Student: The target is regulatory protein RecX from a Crocinitomicaceae bacterium: MEWKEKIRHWCARCERSRSETKSKLNSLIASPREADEFLEILEKEGFINEERFMRAFIHDHFKLKNWGPRKLYHALLKKGCESHQIEENLALITPKEVRNALNQTIALRFTLYPDEHKTHRERLIRYLQNRGYTLDNILSALSRL

The starting antibody Fv, with each chain numbered sequentially, is: VH: QVQLVQSGAEVKKPGSSVKVSCKASGGSVSNLIISWVRQAPGQGLEWMGWIIPKFGLTNYAQKFQGRVIITADESSNTAYMELNSLKSEDTAVYYCAKLDSEENSNPYGEPAYYFDIWGQGTMVTVSS VL: DIVLTQTPLSLPVSLGDQASISCRSSQSLGKFLASGNLHWYLQKPGQSPKLLIYKVSKRESGVPDRFSGSGSGTDFTLKISRVEAEDLGVYFCSQGNLEQPFTFGAGTKLELK

Folding the sequences together gives this model.
Amino acid sequence: MEWKEKIRHWCARCERSRSETKSKLNSLIASPREADEFLEILEKEGFINEERFMRAFIHDHFKLKNWGPRKLYHALLKKGCESHQIEENLALITPKEVRNALNQTIALRFTLYPDEHKTHRERLIRYLQNRGYTLDNILSALSRL
Amino acid sequence: QVQLVQSGAEVKKPGSSVKVSCKASGGSVSNLIISWVRQAPGQGLEWMGWIIPKFGLTNYAQKFQGRVIITADESSNTAYMELNSLKSEDTAVYYCAKLDSEENSNPYGEPAYYFDIWGQGTMVTVSS
Amino acid sequence: DIVLTQTPLSLPVSLGDQASISCRSSQSLGKFLASGNLHWYLQKPGQSPKLLIYKVSKRESGVPDRFSGSGSGTDFTLKISRVEAEDLGVYFCSQGNLEQPFTFGAGTKLELK
């Protein structure tokens, strides 16, 4: 019944970012200092782990949704993850995997807008940039069509 | 070897427009990325914008947005920069330059680009 | 926009001297998303700029090995081990990519005396 058991149970349900967990703690207790201290305890005990959170996030959004690396980066930054840790985890995605995800994104887009690469090229490029792919990768993929 | 040859010097009045040409040889303009850079007398270099003719894409520096139009004509193998509503502070040498990059080893960020081949420059003087 | 600050703005030398030119960027270059690198150009009197060093330290074809570039993050240096008459002119540092504005340093004039 203690707030300590509530937060541990909440962390056990899924991977939580450090920032999300801090916000949850602040909703459960009035002391920001005590929340910060317990946040470190949760990390030490393994209830939260920023690396595990980032890997789960990347799996859910890159592998399942084909988000490009730049969209992943900005989303993780918004989750409060440290920039250089984000870079290390995104570097595990190979250039080939990025190309494959982009090609799948283009193929799916063409089920809705056939020939968009010919008729509305700038719109397609903007869409793919918004999905988190670099202009360089997009132009390379489109040159092969 | 790509080469870029620009049109000759121009003298213009304030409020008018100028269109500078940049003819490519040794390669098709459609396979290049052409950028425009200017240099006021005794001053440094200032990027204006680029065009990727293959995709019909342009990008302009915010300072010139709305005044500059960069185009390319595949049949004449020539890129153009048009600057409208000229002011005396637009007096400068205008360069076209080819943008290039090495193979992208960082798939998560844009590769660095540099100006590997420059035209000879076109002096544009704006005076009443 | 990324601001590039060159020092010195004027560098008087004698032929045979070593010369060193600094370029400092307002943001770290070569980071994951800001993956720009620093490049160096030489503009000789009455001529167009010419690519000298690209990606910090790589010499363009035909550039003598007395030119070297170094640096990382925000601090970059161009060195000339023994200045020759053909090296005189204005040196510019530059950075950019297709998604961000291209910017140049103000230039460093390498001149006799």
């Amino acid at each position: 019944m203690e707030w300590k058991e509530k937060i541990r149970h909440w962390c056990a349900r899924c991977e939580r970012s450090r920032s999300e967990t801090k916000s949850k703690l602040n909703s459960l207790i009035a002391s920001p200092r005590e929340a910060d201290e317990f946040l470190e305890i949760l990390e030490k005990e393994g209830f939260i782990n920023e690396e595990r959170f980032m890997r789960a996030f990347i799996h859910d959004h890159f592998k399942l949704k084909n988000w490009g690396p730049r969209k992943l980066y900005h989303a993780l930054l918004k989750k409060g993850c440290e920039s250089h840790q984000i870079e290390e985890n995104l570097a595990l995605i190979t250039p080939k995997e990025v190309r494959n995800a982009l090609n799948q994104t283009i193929a799916l887009r063409f089920t809705l807008y056939p020939d968009e690469h010919k008729t509305h090229r700038e719109r397609l490029i903007r869409y793919l940039q918004n999905r988190g792919y670099t202009l360089d990768n997009i132009l390379s993929a489109l040159s092969r069509l | 070897q790509v080469q870029l040859v620009q049109s000759g010097a121009e003298v213009k009045k304030p409020g008018s427009s100028v269109k500078v040409s940049c003819k490519a040889s040794g390669g098709s303009v459609s396979n290049l990325i052409i950028s425009w850079v200017r240099q006021a007398p005794g001053q440094g270099l200032e990027w204006m914008g680029w065009i990727i003719p293959k995709f019909g894409l342009t990008n302009y520096a915010q300072k010139f947005q709305g005044r500059v139009i960069i185009t390319a004509d595949e049949s004449s193998n020539t890129a153009y920069m048009e600057l409208n509503s000229l002011k005396s502070e637009d007096t400068a040498v205008y360069y076209c330059a080819k943008l290039d990059s090495e193979e992208n080893s960082n798939p998560y960020g844009e590769p660095a680009y540099y100006f590997d081949i420059w035209g000879q420059g076109t002096m544009v003087t704006v005076s009443s | 926009d990324i601001v590039l600050t060159q020092t010195p703005l004027s560098l008087p030398v004698s032929l045979g001297d070593q010369a060193s030119i600094s370029c400092r960027s307002s943001q770290s270059l070569g980071k994951f998303l800001a993956s720009g690198n620093l490049h160096w150009y030489l503009q000789k009197p009455g001529q167009s700029p010419k690519l000298l060093i690209y990606k910090v330290s790589k010499r363009e074809s035909g550039v003598p090995d007395r030119f070297s570039g170094s640096g990382s993050g925000t601090d970059f240096t161009l060195k000339i081990s023994r200045v020759e008459a053909e090296d005189l002119g204005v040196y510019f540092c530059s950075q950019g990519n297709l998604e961000q504005p291209f910017t140049f340093g103000a230039g460093t004039k390498l001149e006799l005396k």

Tutor: Nothing here is measured; every structure and effect on binding is a model's prediction.

Student: Does heavy p.Pro107Leu + p.Tyr108Met + light p.Leu33Gln improve on the starting design?

Tutor: No, predicted binding is on a par. Heavy Leu107 still touches target Pro95 but loses the backbone hydrogen bond to Asn137. Heavy Met108 keeps tyrosine's packing on target Pro69 and Leu90, without its hydrogen bonds, and light Gln33 lets go of target Arg70 and Tyr73. Those lost contacts seem dispensable. The start remains the working design.

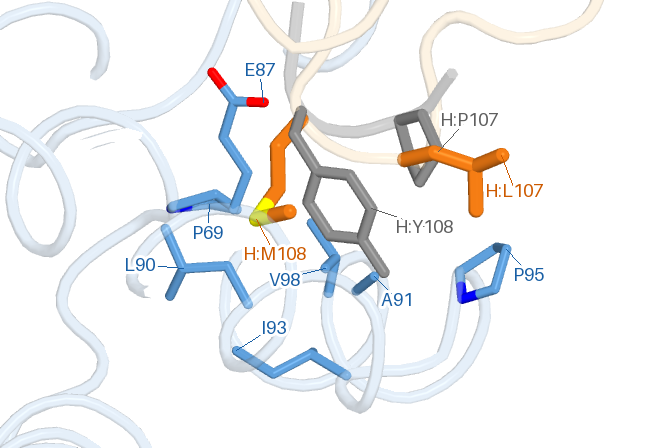
Heavy p.Tyr108Met + p.Pro107Leu near target Pro69, Leu90 and Pro95, with old side chains gray, new ones orange and target residues blue. The close-ups each come from a single predicted structure, whose polar contacts are dashed; the discussion ignores those that don't recur across predictions.

Student: Is heavy p.Phe55Lys + p.Tyr108Asn + light p.Phe32Tyr + p.Leu33Ile likely to be harmful?

Tutor: Yes, likely very harmful, and no reliable pose emerges. Heavy Phe55 lay against target Arg121 and Leu139, where lysine might be repelled, and asparagine offers less nonpolar surface than heavy Tyr108. Neither can be blamed alone.

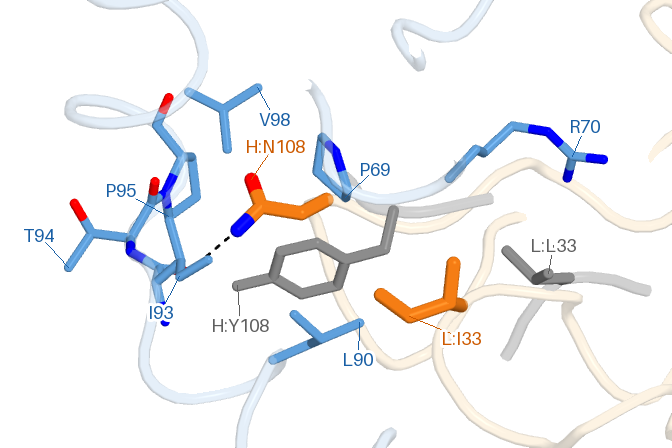
Heavy p.Tyr108Asn + light p.Leu33Ile near target Pro69, Arg70 and Leu90.

Student: Which way would heavy p.Lys54Ser + p.Phe55Arg + light p.Phe32Gln + p.Leu33Phe move binding?

Tutor: Sharply downward in the prediction, with no trustworthy placement. Heavy 55 again brings positive charge toward target Arg121, but the light ring covering target Tyr73, Glu87 and Leu90 goes too.

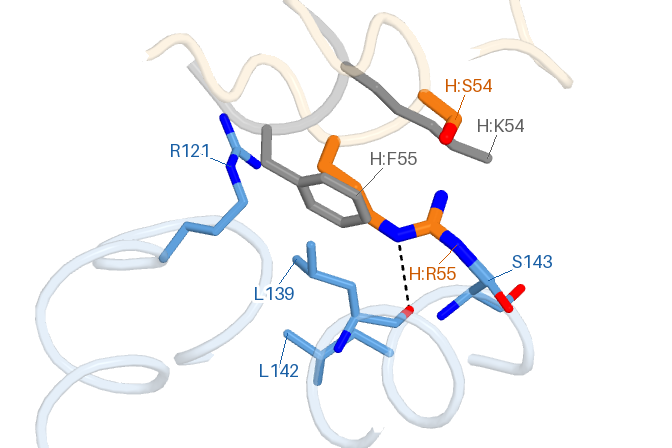
Heavy p.Phe55Arg + p.Lys54Ser near target Arg121 and Leu139.

Student: Is heavy p.Leu57Gln + p.Gly109Phe + light p.Phe32Ile an improvement?

Tutor: No, it's a large predicted step backward, and the pose is uncertain. Glutamine may suit target Ile125 less than heavy Leu57 did, while phenylalanine could crowd the spot where heavy Gly109 grazed target Arg70 and Thr134.

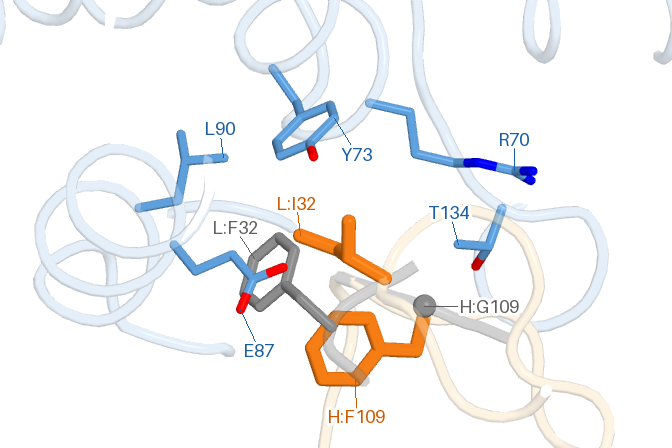
Light p.Phe32Ile + heavy p.Gly109Phe near target Arg70, Tyr73 and Thr134.

Student: Does light p.Phe32Ser + p.Glu99Tyr weaken or strengthen the association?

Tutor: It is predicted to weaken it greatly, leaving no dependable structure. Light Glu99 made a salt bridge with target Arg70 and hydrogen bonds to Gln129 and the Leu135 backbone. Tyrosine cannot supply that charge, though serine also removes an aromatic contact.

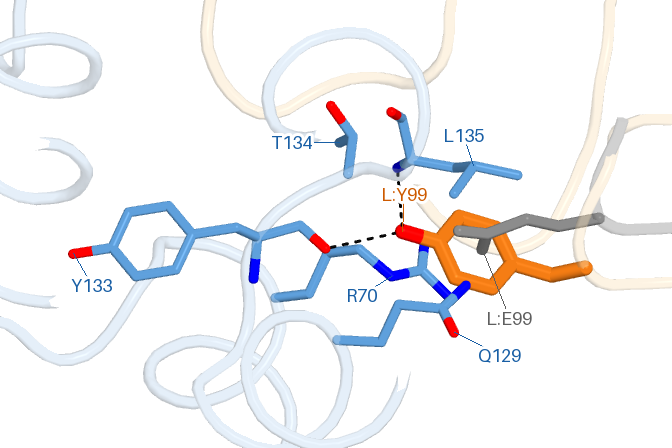
Light p.Glu99Tyr near target Arg70, Gln129 and Leu135.

Student: Does heavy p.Ile52Val + light p.Glu99Asn reduce binding?

Tutor: Yes, it reduces predicted binding. Heavy Val52 settles against target Leu139, but the shorter, neutral light Asn99 only brushes target Arg70 and Gln129. Losing the salt bridge and hydrogen bonds is the likelier cause.

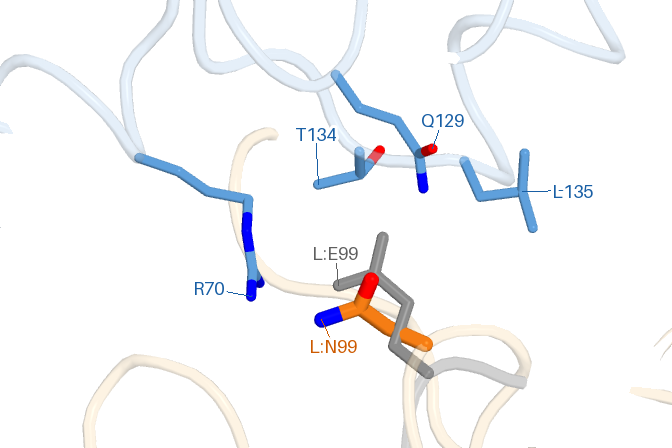
Light p.Glu99Asn near target Arg70, Gln129 and Leu135.

Student: Compared with the working design, does heavy p.Leu57His + p.Tyr108Arg + light p.Phe32Leu bind better?

Tutor: No, predicted binding declines steeply, and the candidate cannot be placed reliably. Both heavy substitutions put more polar side chains at largely nonpolar contacts, target Ile125 and the Pro69 and Leu90 patch, which may be costly.

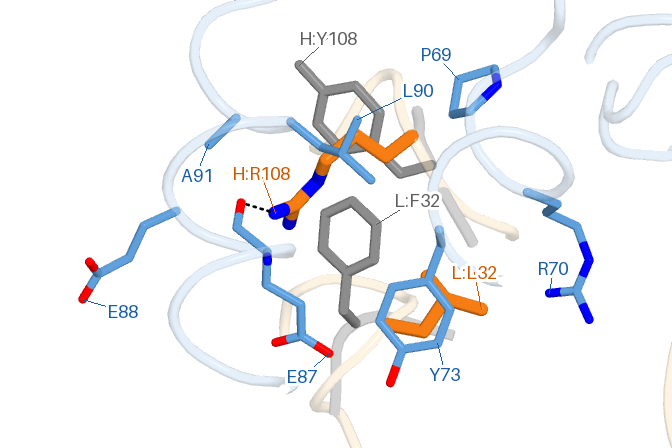
Heavy p.Tyr108Arg + light p.Phe32Leu near target Pro69, Tyr73 and Leu90.

Student: Is heavy p.Asn104Arg + light p.Phe32Gly likely to hurt?

Tutor: No, likely neutral. Heavy Asn104 only skimmed target Asp136; arginine forms a salt bridge there and hydrogen bonds to Thr134 and Asn137. Light Gly32 trades ring packing for a backbone hydrogen bond to target Glu87. Gains may offset losses, so that ring is not essential in every setting. The working design is still the start.

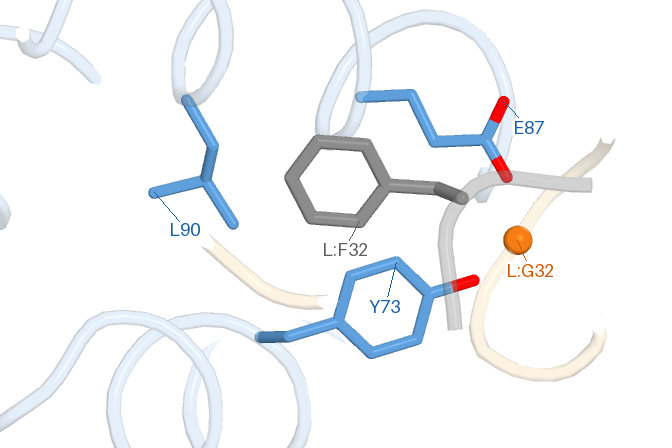
Light p.Phe32Gly near target Tyr73, Glu87 and Leu90.

Student: In what direction would heavy p.Ile52Leu + p.Leu57Phe + p.Asn104Gly + p.Glu110Met move binding?

Tutor: Far downward, by prediction, with no credible pose. Heavy Glu110 hydrogen-bonded to the backbone of target Leu135 and Asp136, which methionine's side chain would do poorly. Heavy Phe57 might also be too bulky beside target Ile125.

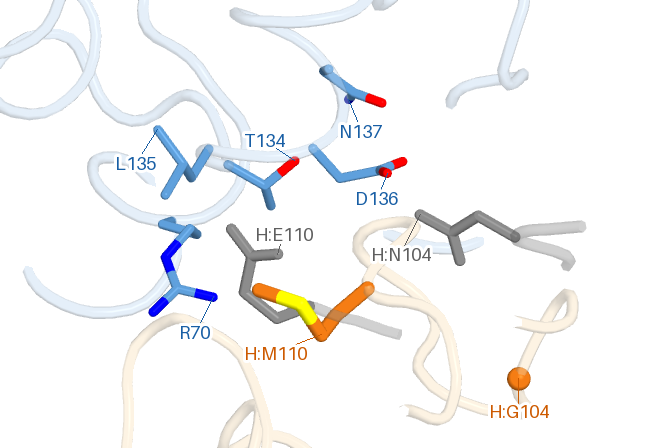
Heavy p.Glu110Met + p.Asn104Gly, laid onto the earlier pose, near target Leu135 and Asp136.

Student: Is heavy p.Asn104His + p.Glu110Gln an improvement over the working design?

Tutor: Yes, a predicted improvement, and it becomes the working design. Heavy His104 has no lasting contact and Gln110 loses glutamate's hydrogen bonds, but heavy Tyr113 now touches and hydrogen-bonds to target Asp136. Removing a negative charge near that aspartate may help, though neither substitution is isolated.

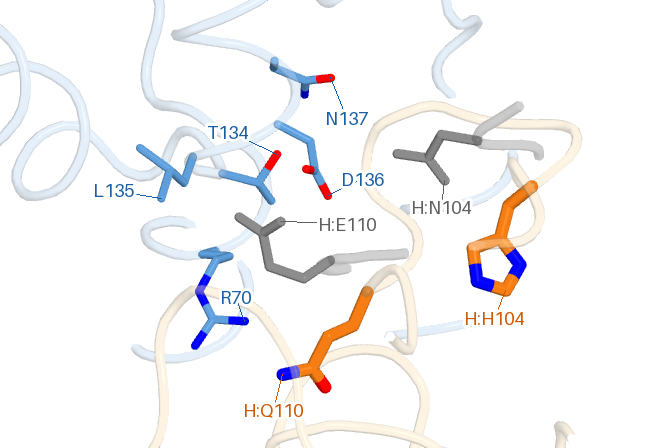
Heavy p.Glu110Gln + p.Asn104His near target Arg70, Leu135 and Asp136.

Student: Does heavy p.Phe55Gln + p.Asn106Trp + p.Pro107Val + light p.Glu99Tyr strengthen or weaken the association?

Tutor: It weakens it severely in the model, and the pose is unresolved. The candidate gives up both the light Glu99 salt bridge to target Arg70 and the heavy Phe55 ring against target Leu139 and Ser143. Either could matter.

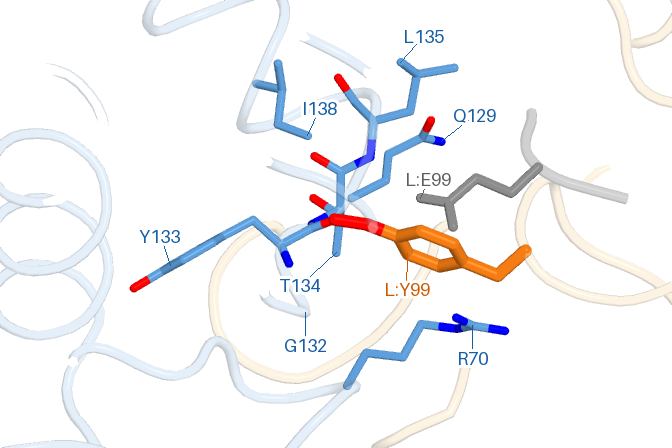
Light p.Glu99Tyr near target Arg70, Thr134 and Leu135.

Student: Does heavy p.Asn106Leu + p.Gly109Gln + p.Tyr114Trp + light p.Asn37Gly reduce binding?

Tutor: No, it increases predicted binding, and all four substitutions join the working design. These positions hardly meet the target before or after; heavy Gln109 just grazes target Thr134. However, heavy Gln110 gains hydrogen bonds to target Asp136 and the Leu135 backbone, suggesting a better-seated heavy CDR3 loop.

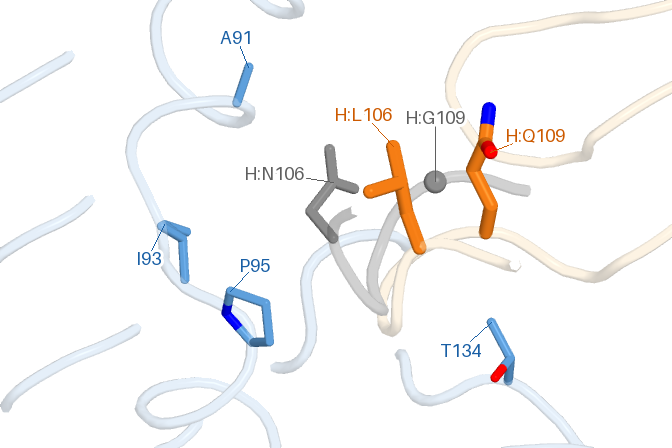
Heavy p.Asn106Leu + p.Gly109Gln near target Ala91, Pro95 and Thr134.

Student: Does heavy p.Pro107Ile + light p.Phe32Asn + p.Leu33Ile improve binding?

Tutor: No, predicted binding is about level, so the working design stands. Heavy Ile107 spreads from target Pro95 onto Pro69, Ile93 and Val98, but drops the hydrogen bond to Asn137. Light Asn32 and Ile33 both leave target Tyr73. Extra nonpolar packing may balance those losses.

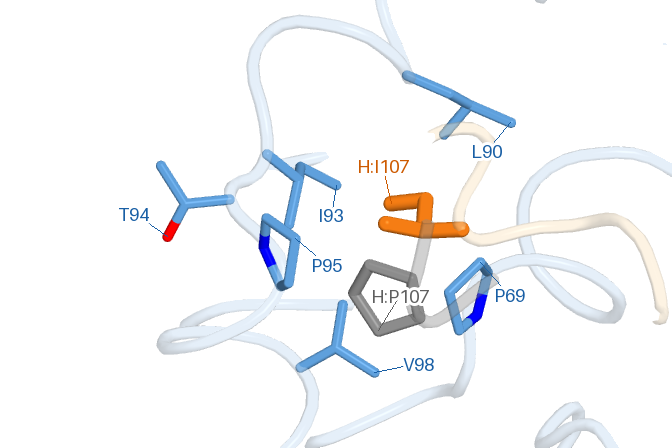
Heavy p.Pro107Ile, with the old binder laid onto the new pose, near target Pro69, Ile93, Pro95 and Val98.

Student: Is light p.Leu33Tyr + p.Gly36Asn + p.Leu38Val likely to be harmful?

Tutor: No, likely very beneficial, and it becomes the working design. The substituted residues' contacts don't explain this: light Tyr33 only brushes target Arg70, where leucine packed on Arg70 and Tyr73, and the other two stay clear. Meanwhile, heavy Leu106 reaches target Ala91, and heavy Pro107 shifts from target Pro95 and Asn137 to Pro69 and Ile93. A reshaped light CDR1 may let the neighboring loop sit better.

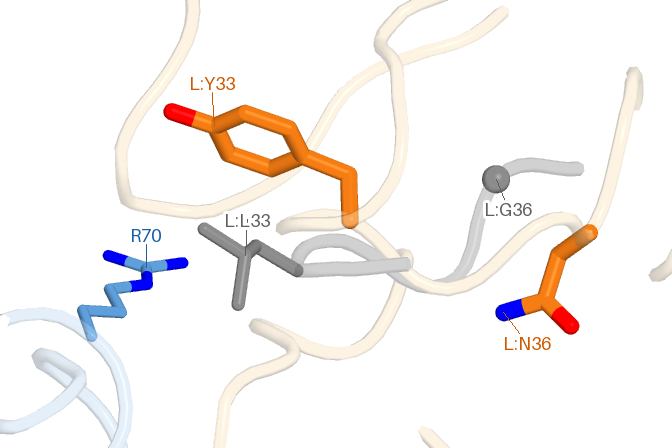
Light p.Leu33Tyr + p.Gly36Asn, with the old binder laid onto the new pose, near target Arg70.

Student: Which way would heavy p.Lys54Gln + p.Phe55Leu + p.Tyr108Arg + light p.Phe32Leu move binding?

Tutor: Steeply downward in the prediction, although heavy Arg108 gains a salt bridge to target Glu87. It loses tyrosine's contact with target Leu90, light Leu32 gives up packing on target Arg70, Tyr73 and His74, and heavy Leu55 no longer packs against target Arg121 or Ser143. The new charge pair apparently cannot make up for the losses.

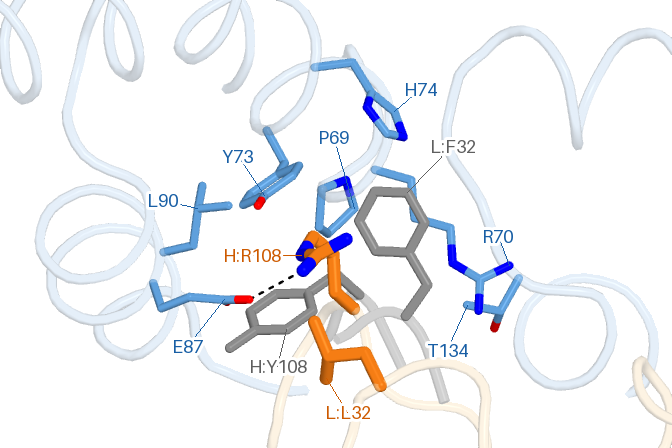
Heavy p.Tyr108Arg + light p.Phe32Leu near target Arg70, Tyr73, His74, Glu87 and Leu90.

Student: Is heavy p.Leu57Ala + p.Leu106Ile + light p.Lys31Leu an improvement?

Tutor: No, it's a large predicted step backward. Heavy Ala57 falls short of target Glu122 and Ile125, and heavy Ile106 loses target Ala91. Light Leu31 keeps target Tyr73 but leaves Glu87, whose charge suited lysine. All three may contribute.

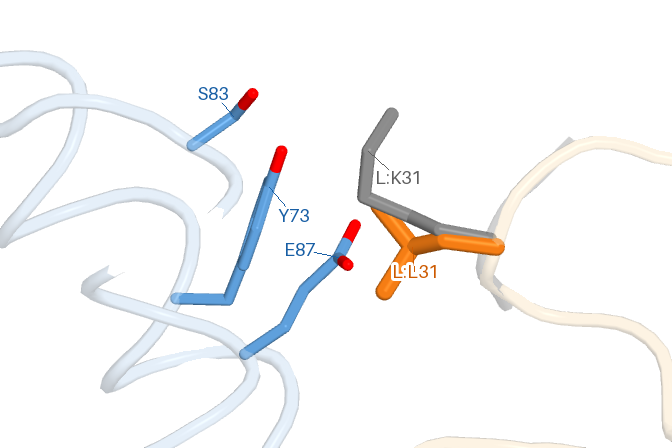
Light p.Lys31Leu near target Tyr73 and Glu87.

Student: Which design comes out best?

Tutor: The working design, carrying heavy p.Asn104His + p.Asn106Leu + p.Gly109Gln + p.Glu110Gln + p.Tyr114Trp + light p.Leu33Tyr + p.Gly36Asn + p.Asn37Gly + p.Leu38Val. It is predicted to bind far better than the start, with a confidently modelled interface: VH: QVQLVQSGAEVKKPGSSVKVSCKASGGSVSNLIISWVRQAPGQGLEWMGWIIPKFGLTNYAQKFQGRVIITADESSNTAYMELNSLKSEDTAVYYCAKLDSEEHSLPYQQPAYWFDIWGQGTMVTVSS VL: DIVLTQTPLSLPVSLGDQASISCRSSQSLGKFYASNGVHWYLQKPGQSPKLLIYKVSKRESGVPDRFSGSGSGTDFTLKISRVEAEDLGVYFCSQGNLEQPFTFGAGTKLELK

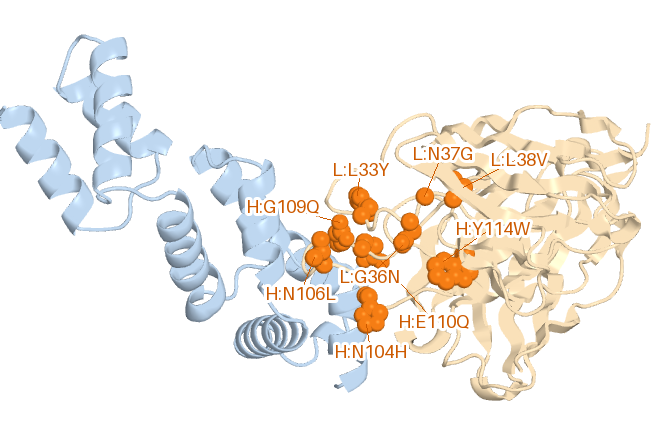
The whole final complex, target pale blue and binder pale orange, with side chains that differ from the start as orange spheres.

Student: What does this target want from a binder?

Tutor: The predictions favor glutamate at light 99, paired with target Arg70, and hydrogen-bonding side chains, heavy Gln110 and Tyr113, around target Asp136. They favor heavy Phe55 against target Arg121, Leu139 and Leu142, and heavy Leu57 against Ile125. Heavy Leu106, Pro107 and Tyr108 supply largely nonpolar cover for target Pro69, Leu90, Ala91 and Ile93. Light Lys31 and Phe32 lie against target Tyr73, although position 32 tolerates glycine or asparagine in some combinations.

They disfavor replacing light Glu99, heavy Phe55 or heavy Leu57, and putting arginine or asparagine at heavy 108: every such candidate fares worse. Since substitutions always come in groups, these are inferences. The predicted gains come with changes in heavy CDR3 and light CDR1 at residues that end up making little direct contact, so they favor tuning those loops while keeping the anchors.